User: The target is a UspA domain-containing protein from Bacteroidota, and a 63-residue minibinder is the starting reference.
Target sequence: MGTKGASGLKEMTVGSNTGDVITKVKCAVLAVPENVAFCSPREIVFPTDYMFQYSIKILDTLAFLAETFQSTIRVLHVVRNNEETLSETQKENKELLENYLYDKKHSFHRLTHTNLSEAIQCFTESRDIHWIAMMAKKLHFFQQILFRPTVAKTSYHTKIPFLVLHE
Starting binder sequence: MSEKRVRRREPGGERIVPLSELRGRKLIAAKEDSPEFELYEIRGDEVEFVAVLSKDQAEALFA

Here is the predicted structure of the unmutated complex.
Amino acid sequence: MGTKGASGLKEMTVGSNTGDVITKVKCAVLAVPENVAFCSPREIVFPTDYMFQYSIKILDTLAFLAETFQSTIRVLHVVRNNEETLSETQKENKELLENYLYDKKHSFHRLTHTNLSEAIQCFTESRDIHWIAMMAKKLHFFQQILFRPTVAKTSYHTKIPFLVLHE
Amino acid sequence: MSEKRVRRREPGGERIVPLSELRGRKLIAAKEDSPEFELYEIRGDEVEFVAVLSKDQAEALFA
């Protein structure tokens, strides 16, 4: 018997009623796992590798929701080793994001880890992250991170809502 | 061309309104074990529950 049921958002995959809405509608969707009470988010993590220049619509939606709930946006970049440097494209994209977030509650974080899913999980647990924000096209990847069964630390493995953003 | 409408919950009852009457940003909440979706309107620092949507309604309204 597991301490909790199966991962909440695994049932929100493409082809399910909920997964279809999350992936098809042009509206932000908050996917809430089973047995998670809603609370106003103080901390929202936005994982990025700076390889993509986000549309203004995505950024405006994220910032608007964070302002509404008085949240801090934690931009998280995970690198494989400390010597990894940003390419020129990544530097430009990071600078654009920094300029956009200038007047918003935010911080930038770099985490060195060989496993991206473990790095994000560690960050979310250590900083009491309330929502993880992602683009809809990244939903499948992040479902595996947030709803991976915890073998040894069920009391510390908290399912958190996904804020799914559309262009 | 027809304008999309929602059943808005208000004090004292419900009213069918065009989606354009919602001036704030919209947010859909999807719970893992529910076949229905909740539509919210966000205006400044206020979050207002607007309606319960079926899957088909959510897809049609925000396609």
All the structures here are computed models, and every gain or loss in binding is read from a structure prediction model's score for the interface, not from an experiment. In the first trial, would ordering lysine 26 to glutamate, alanine 30 to lysine, lysine 55 to tryptophan and phenylalanine 62 to lysine together give me a better binder than I have now?

Expert: No, a much worse binder is predicted, so the reference stays as it is. In the reference, strand residue Ala30 pairs through its backbone with target Leu30 and Val32. On the binder's helix, Lys55 forms a salt bridge with target Asp20, and Phe62 packs on target Val25 and Cys27. With all four substitutions, the model settles on no reliable arrangement, so no new contacts can be read. One likely contributor is Lys62, which puts a charge where an aromatic ring sat against nonpolar neighbours.

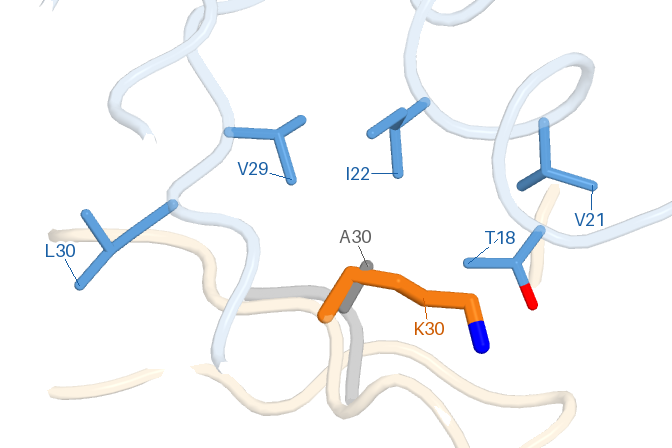
Alanine 30 to lysine, with the old side chain gray, the new one orange and target residues including Val29 and Leu30 blue. Each close-up shows one of several predicted models, with close polar atoms joined by dashes; the description keeps to bonds found in a majority of the models.

User: Does changing glutamate 32 to proline and isoleucine 42 to valine leave the binding affinity intact?

Expert: No, predicted affinity drops sharply, and neither substitution is kept. Glu32, in a binder loop, pairs through its backbone with target Val32, and its side chain hydrogen-bonds to the backbone of target Glu34. Ile42, on a strand, packs on target Phe64 and Thr68. The variant has no dependable pose to compare. Valine is smaller than isoleucine and may fill the space by Phe64 less well, but the trial cannot separate that from the effect of proline.

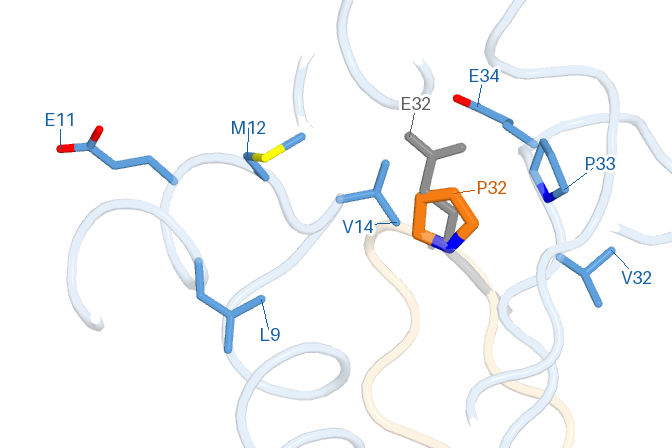
Glutamate 32 to proline, near target Val32, Pro33 and Glu34.

User: State whether this set is favourable or unfavourable for binding: arginine 25 to tyrosine, lysine 31 to valine, aspartate 33 to tyrosine and alanine 58 to isoleucine.

Expert: Unfavourable, by a plain margin in the prediction; the reference is unchanged. Arg25, on a strand, hydrogen-bonds to target Thr61 and packs on target Phe64. Tyr25 instead lies against target Val32, Pro33, Leu146 and Phe147. On the helix, Ala58 packs on target Val21, whereas Ile58 reaches target Phe69. Val31 packs on target Ala6, and Tyr33 has only a light touch on target Asp60. The whole binder sits differently, perhaps because the bulkier side chains no longer fit the original arrangement.

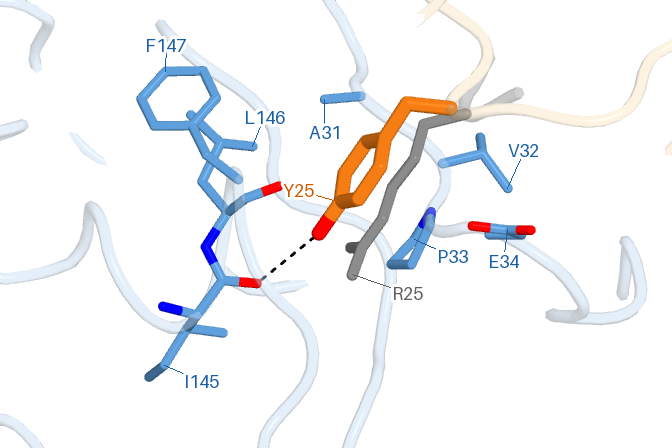
Arginine 25 to tyrosine, with the old binder laid onto the new pose near target Pro33, Leu146 and Phe147.

User: Is isoleucine 42 to leucine, on its own, likely to make the binder stickier toward the target?

Expert: Yes, it is predicted to be stickier, and Leu42 enters the reference. Ile42 packs on target Phe64 and Thr68; Leu42 keeps Phe64 and exchanges Thr68 for target Leu65. That puts leucine against two nonpolar residues, a plausible reason for the gain. Elsewhere, Glu32 loses its packing on target Gly8, evidently at no overall cost. As the only substitution in the trial, this one can be credited with the result.

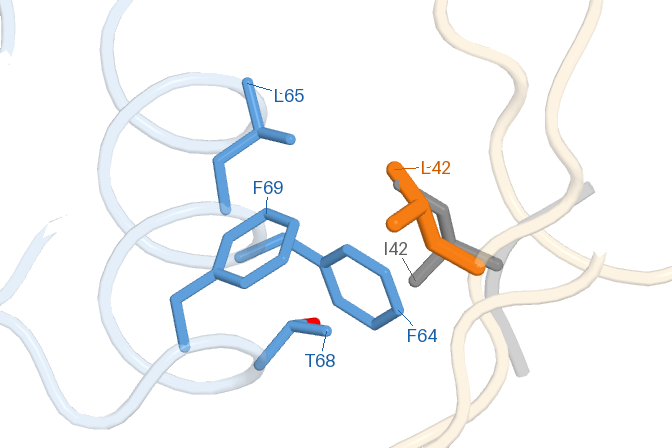
Isoleucine 42 to leucine, beside target Phe64, Leu65 and Thr68.

User: If glutamate 32 to aspartate, glutamate 46 to valine, valine 47 to isoleucine and alanine 63 to asparagine were adopted, would they be worth keeping for binding purposes?

Expert: No, binding is predicted to decline heavily with them, and the reference holds. Glu32 loses its backbone pairing with target Val32 and its grip on Pro33 and Glu34; Asp32 merely grazes target Met12. Aspartate's shorter side chain may not reach as far. Ile47 keeps target Phe69 and adds Phe38, position 46 has no steady target contact before or after, and Asn63 touches the target only lightly, as Ala63 did. Phe37 also loses its packing on target Asn17.

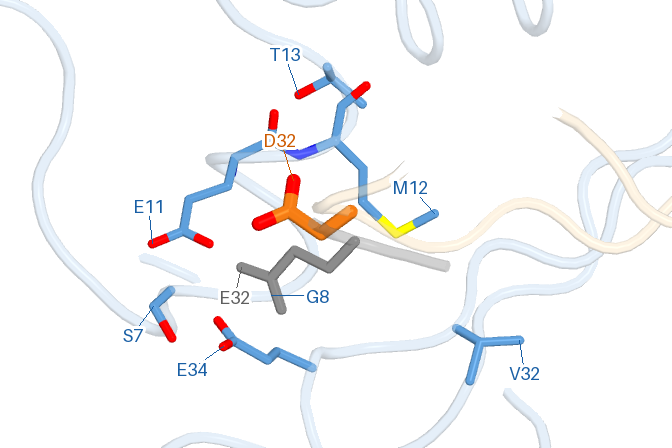
Glutamate 32 to aspartate, near target Met12, Val32 and Glu34.

User: Would ordering glutamate 32 to aspartate with glutamate 59 to arginine give me a better binder than the reference?

Expert: No, a far worse one is predicted, and nothing is carried forward. The binder takes up a different pose, in which Asp32 forms a salt bridge with target Lys57 and Arg59 hydrogen-bonds to the backbone of target Thr68. In the reference, helix residue Glu59 packs on target Lys24 but lies close to Asp20, a like charge. Arginine removes that clash of charges, yet the new polar contacts seemingly do not repay the loss of the original arrangement.

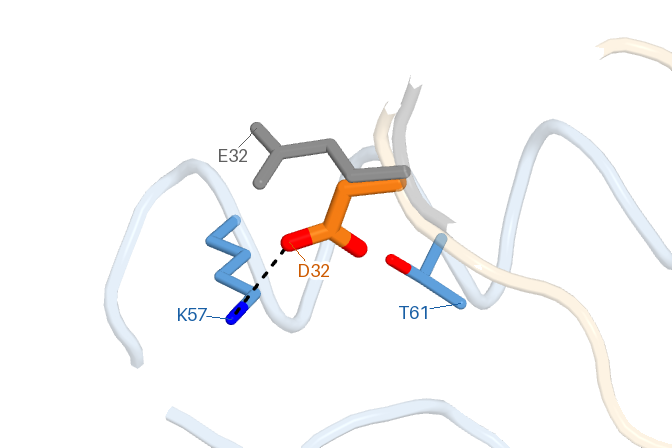
Glutamate 32 to aspartate, with the old binder laid onto the new pose near target Lys57 and Thr61.

User: Does combining valine 47 to isoleucine with phenylalanine 62 to tyrosine leave the binding affinity intact?

Expert: No, predicted affinity drops, plainly but not drastically, so the reference keeps Val47 and Phe62. Tyr62 holds every contact Phe62 had: packing on target Val25 and Cys27, and the backbone pairing with target Lys26. Ile47 still packs on target Phe69 and gains Thr68. These contacts do not explain the decline, and the trial does not show which substitution causes it.

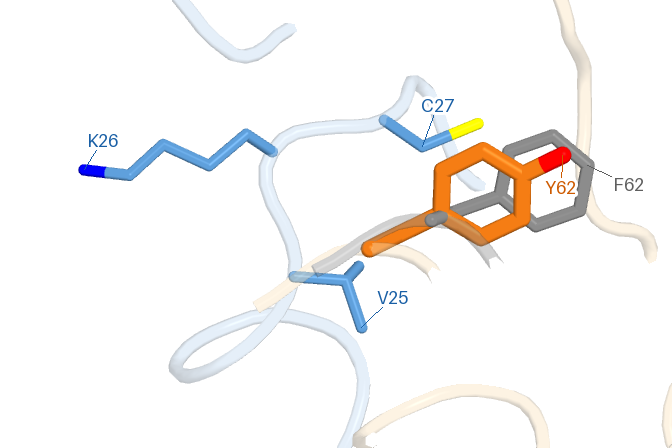
Phenylalanine 62 to tyrosine, against target Val25, Lys26 and Cys27.

User: State whether glutamate 59 to alanine plus phenylalanine 62 to leucine is favourable or unfavourable for binding.

Expert: Strongly unfavourable, according to the prediction; both are dropped. Ala59 removes a negative charge from beside target Asp20, but also the side chain that packs on target Lys24. Leu62 stays nonpolar, but it is smaller than phenylalanine and has no aromatic ring, which may weaken the hold on target Val25 and Cys27. No trustworthy pose emerges, so the contacts that replace these are unknown.

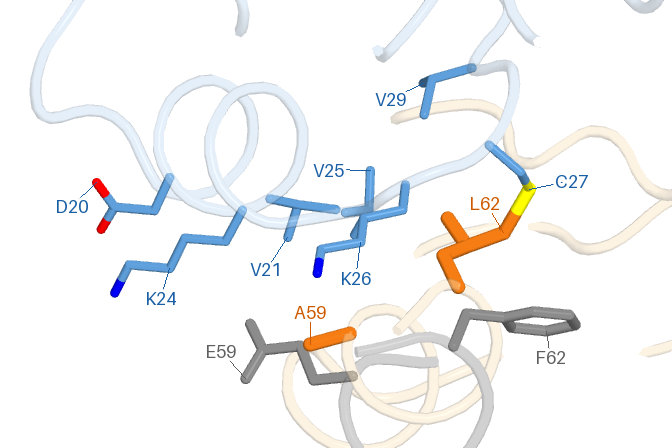
Phenylalanine 62 to leucine and glutamate 59 to alanine, near target Asp20, Lys24, Val25 and Cys27.

User: Is the pair arginine 43 to asparagine and phenylalanine 62 to tryptophan likely to make the binder stickier?

Expert: No, it is likely much less sticky in the model's view, and the reference stands. Trp62 packs on target Val25 and Lys26 but loses Cys27 and the backbone pairing with Lys26. Tryptophan may simply be too large for phenylalanine's place. Ile28 gains packing on target Val25, which does not rescue the design. Arg43 only brushed target Phe64, and Asn43 has no steady contact.

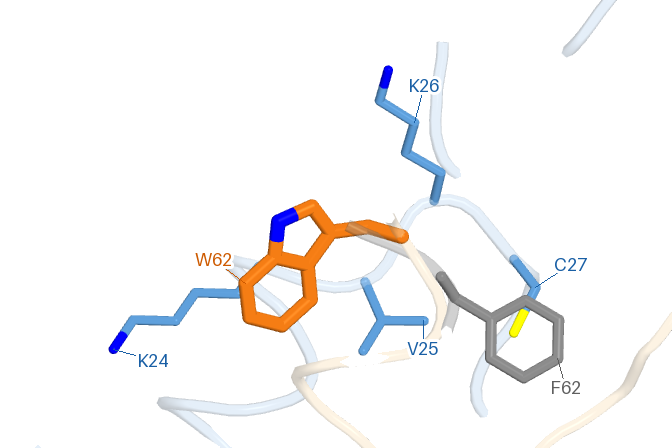
Phenylalanine 62 to tryptophan, near target Val25, Lys26 and Cys27.

User: If leucine 42 to glutamine and glutamate 59 to glycine were adopted, would they be worth keeping?

Expert: No, binding is predicted to fall steeply, so Leu42 and Glu59 remain. Leu42 packs on target Phe64 and Leu65. Glutamine would set a polar amide against those nonpolar side chains, a likely weakness. Gly59 gives up the packing on target Lys24. The model finds no convincing pose, and the two effects cannot be separated.

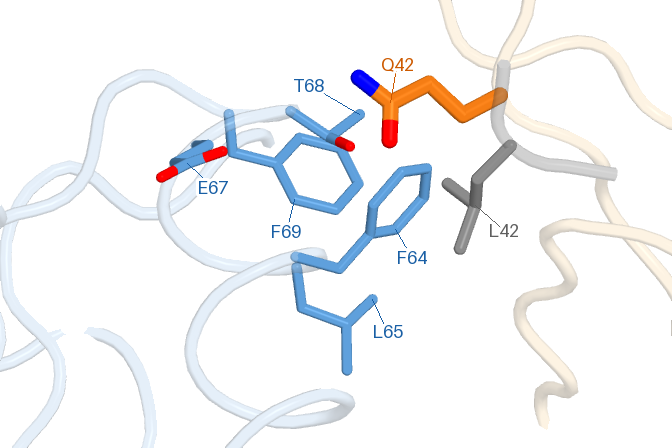
Leucine 42 to glutamine, laid onto the earlier design's pose near target Phe64, Leu65 and Thr68.

User: Would ordering glutamate 32 to leucine and aspartate 33 to asparagine give me a better binder than the reference?

Expert: Yes, a better binder is predicted, and both substitutions join the reference. Leu32 keeps the backbone pairing with target Val32 and packs on target Val14, Val32, Pro33, Phe147 and Phe162. It gives up Glu32's hydrogen bond to the backbone of target Glu34. Asn33 lightly touches target Gly15, Thr18 and Glu34. Together they remove two negative charges from beside Glu34, which probably helps, though the trial does not divide the credit.

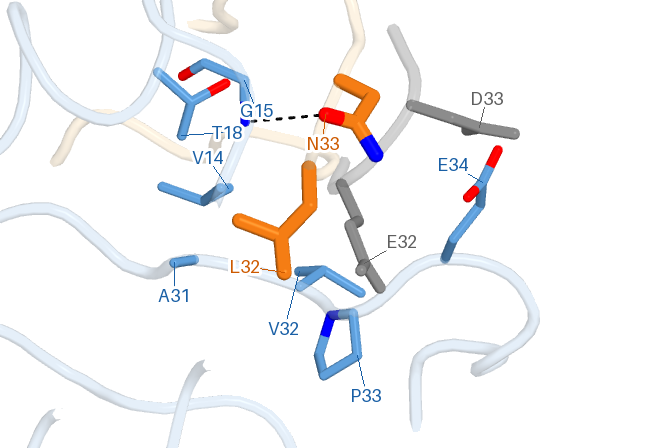
Glutamate 32 to leucine and aspartate 33 to asparagine, around target Val14, Val32, Pro33 and Glu34.

User: Does phenylalanine 37 to tryptophan with glutamate 59 to arginine leave the binding affinity intact?

Expert: No, predicted affinity drops by a plain amount, and the reference is kept. Phe37, on a strand, packs on target Thr18 and Val21. The pose shifts, and Trp37 lies on target Leu65 and Phe69 instead. Arg59 hydrogen-bonds to the backbone of target Thr68, while Lys55 loses its salt bridge with Asp20 and Leu32 loses Phe147. Tryptophan's extra bulk may help push the binder out of place.

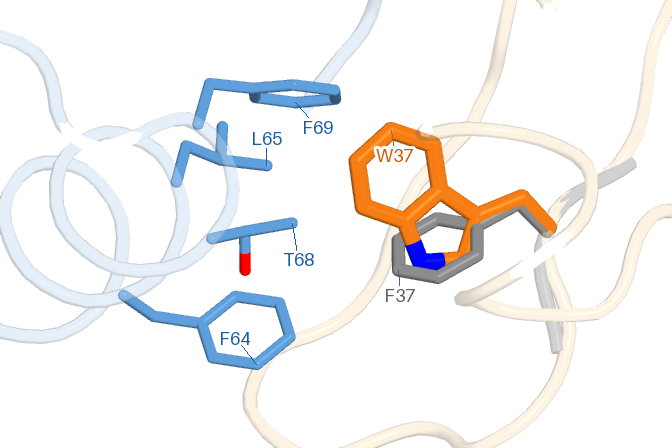
Phenylalanine 37 to tryptophan, with the old binder laid onto the new pose near target Leu65 and Phe69.

User: State whether lysine 26 to arginine, alanine 29 to proline, leucine 32 to valine and phenylalanine 37 to leucine are favourable or unfavourable together.

Expert: Very unfavourable in the prediction; none is retained. Lys26 and Ala29 make only light contact with the target, whereas Leu32 and Phe37 pack on it firmly. The variant yields no pose worth interpreting. Proline fits poorly within a strand, so Pro29 may disturb the edge that pairs with the target, but four simultaneous changes leave that unproven.

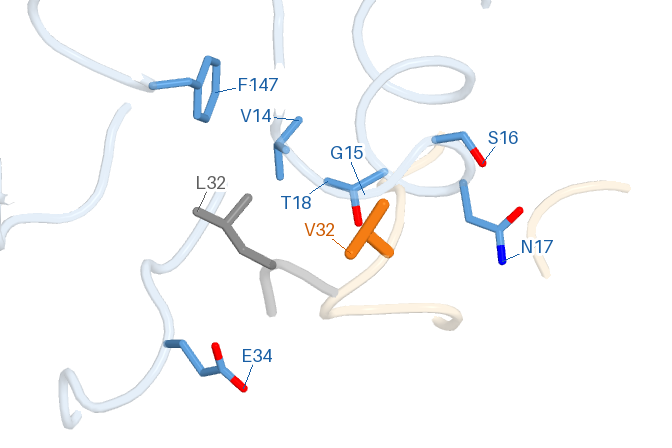
Leucine 32 to valine, laid onto the earlier design's pose near target Val14, Glu34 and Phe147.

User: Is the set leucine 32 to phenylalanine, asparagine 33 to glutamate, glutamate 46 to glycine and lysine 55 to methionine likely to make the binder stickier?

Expert: No, it is predicted to be far less sticky, and the reference is unchanged. Phe32 packs only on target Val32, losing Leu32's wider contacts. Glu33 hydrogen-bonds to the backbone of target Glu34 but brings a like charge beside it, a probable drawback. Met55 packs on target Val21, Lys24 and Val25 without the salt bridge to Asp20. Gly46 makes only faint contact. The pose also shifts, and Leu27 loses target Ala28 and Val29.

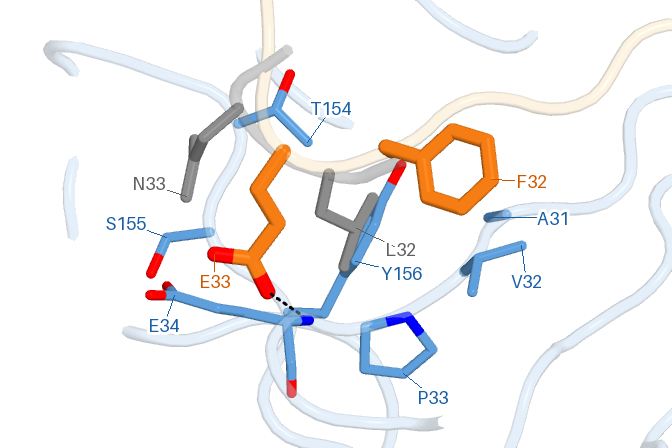
Leucine 32 to phenylalanine and asparagine 33 to glutamate, near target Val32, Glu34 and Tyr156.

User: If phenylalanine 37 to tyrosine, leucine 42 to isoleucine, arginine 43 to leucine and lysine 55 to phenylalanine were adopted, would they be worth keeping?

Expert: No, a large decline in binding is predicted, so the reference stays. Tyr37 keeps target Val21 but loses Thr18. Phe55 packs on target Val21, Lys24 and Val25, yet cannot replace lysine's salt bridge with Asp20, a plausible part of the loss. Ile42 still packs well, on target Phe64, Thr68 and Phe69, and position 43 has no steady contact either way.

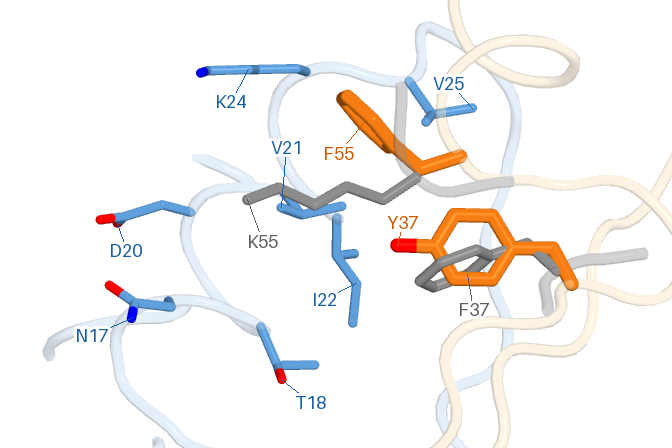
Lysine 55 to phenylalanine and phenylalanine 37 to tyrosine, near target Thr18, Asp20 and Val21.

User: Would ordering alanine 29 to leucine, leucine 32 to proline, leucine 42 to isoleucine and glutamate 59 to isoleucine give me a better binder than the reference?

Expert: Yes, a better binder is predicted, and all four enter the reference. Leu29 packs on target Val32, which Ala29 did not. Pro32 packs on target Pro33 and Glu34, giving up Leu32's backbone pairing and broader contacts. Ile42 returns to target Phe64 and Thr68. Ile59 packs on target Lys24 and removes the like charge near Asp20, which may contribute. The gain belongs to the set, not to any one member.

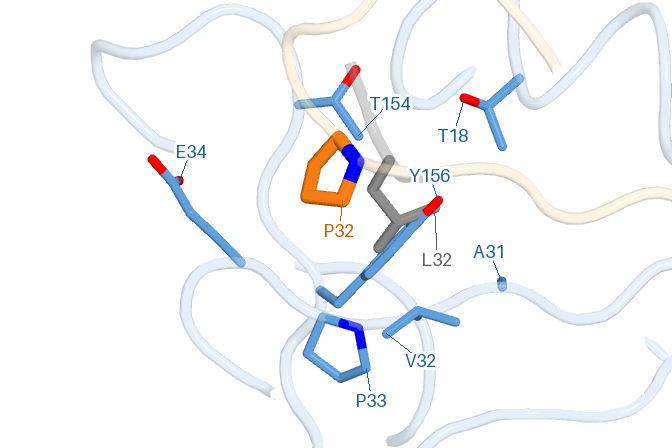
Leucine 32 to proline, near target Val32, Pro33 and Glu34.

User: Does arginine 25 to methionine plus alanine 58 to leucine leave the binding affinity intact?

Expert: Yes, predicted affinity is about the same, so the reference is not replaced. The route differs, though: the binder adopts another pose, with Met25 on target Pro33 and Phe147 rather than Thr61 and Phe64, and Leu58 on Phe69 rather than Val21. New nonpolar packing perhaps offsets the lost contacts.

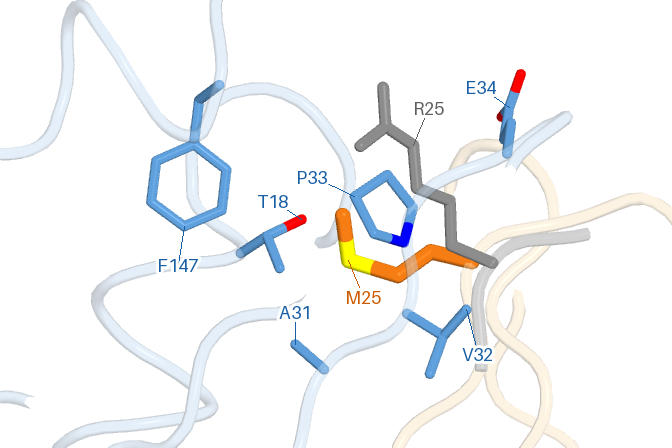
Arginine 25 to methionine, with the old binder laid onto the new pose near target Pro33 and Phe147.

User: Which design is best overall, and what does this target want from a binder?

Expert: The best is the reference with Leu29, Pro32, Asn33 and Ile59, with position 42 back to its original isoleucine. It is predicted to be far better than the start.
Best binder sequence: MSEKRVRRREPGGERIVPLSELRGRKLILAKPNSPEFELYEIRGDEVEFVAVLSKDQAIALFA

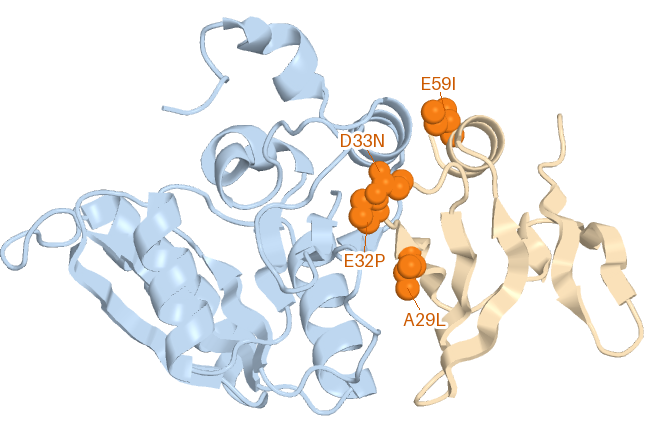
The whole modelled complex, with target pale blue, binder pale orange and side chains that differ from the start as orange spheres.

The predictions favor a strand whose backbone pairs with the target's own: Ile28 and Ala30 do this along target Ala28 to Val32. Around it, nonpolar side chains fill defined places. Position 62 favors phenylalanine against target Val25 and Cys27; lysine, tyrosine, leucine and tryptophan all came in losing sets. Position 37 likewise favors phenylalanine by Thr18 and Val21. Position 42 wants leucine or isoleucine against Phe64, while sets with valine or glutamine there failed.

Position 55 favors lysine, whose charge answers target Asp20; the aromatic and methionine replacements all appeared in losing sets. Near target Glu34, it seems wise to avoid added negative charge: leucine or proline at 32 and asparagine at 33 appeared in improved designs. Proline's earlier failure at 32, alongside Val42, shows that context matters. At 59, isoleucine came with a gain, while arginine, alanine and glycine came with losses. Position 25 is less settled, since methionine matched arginine in a different pose. Most of these substitutions were tried in groups, so the lessons are leads to test one at a time, and whether any of these designs truly binds remains unknown.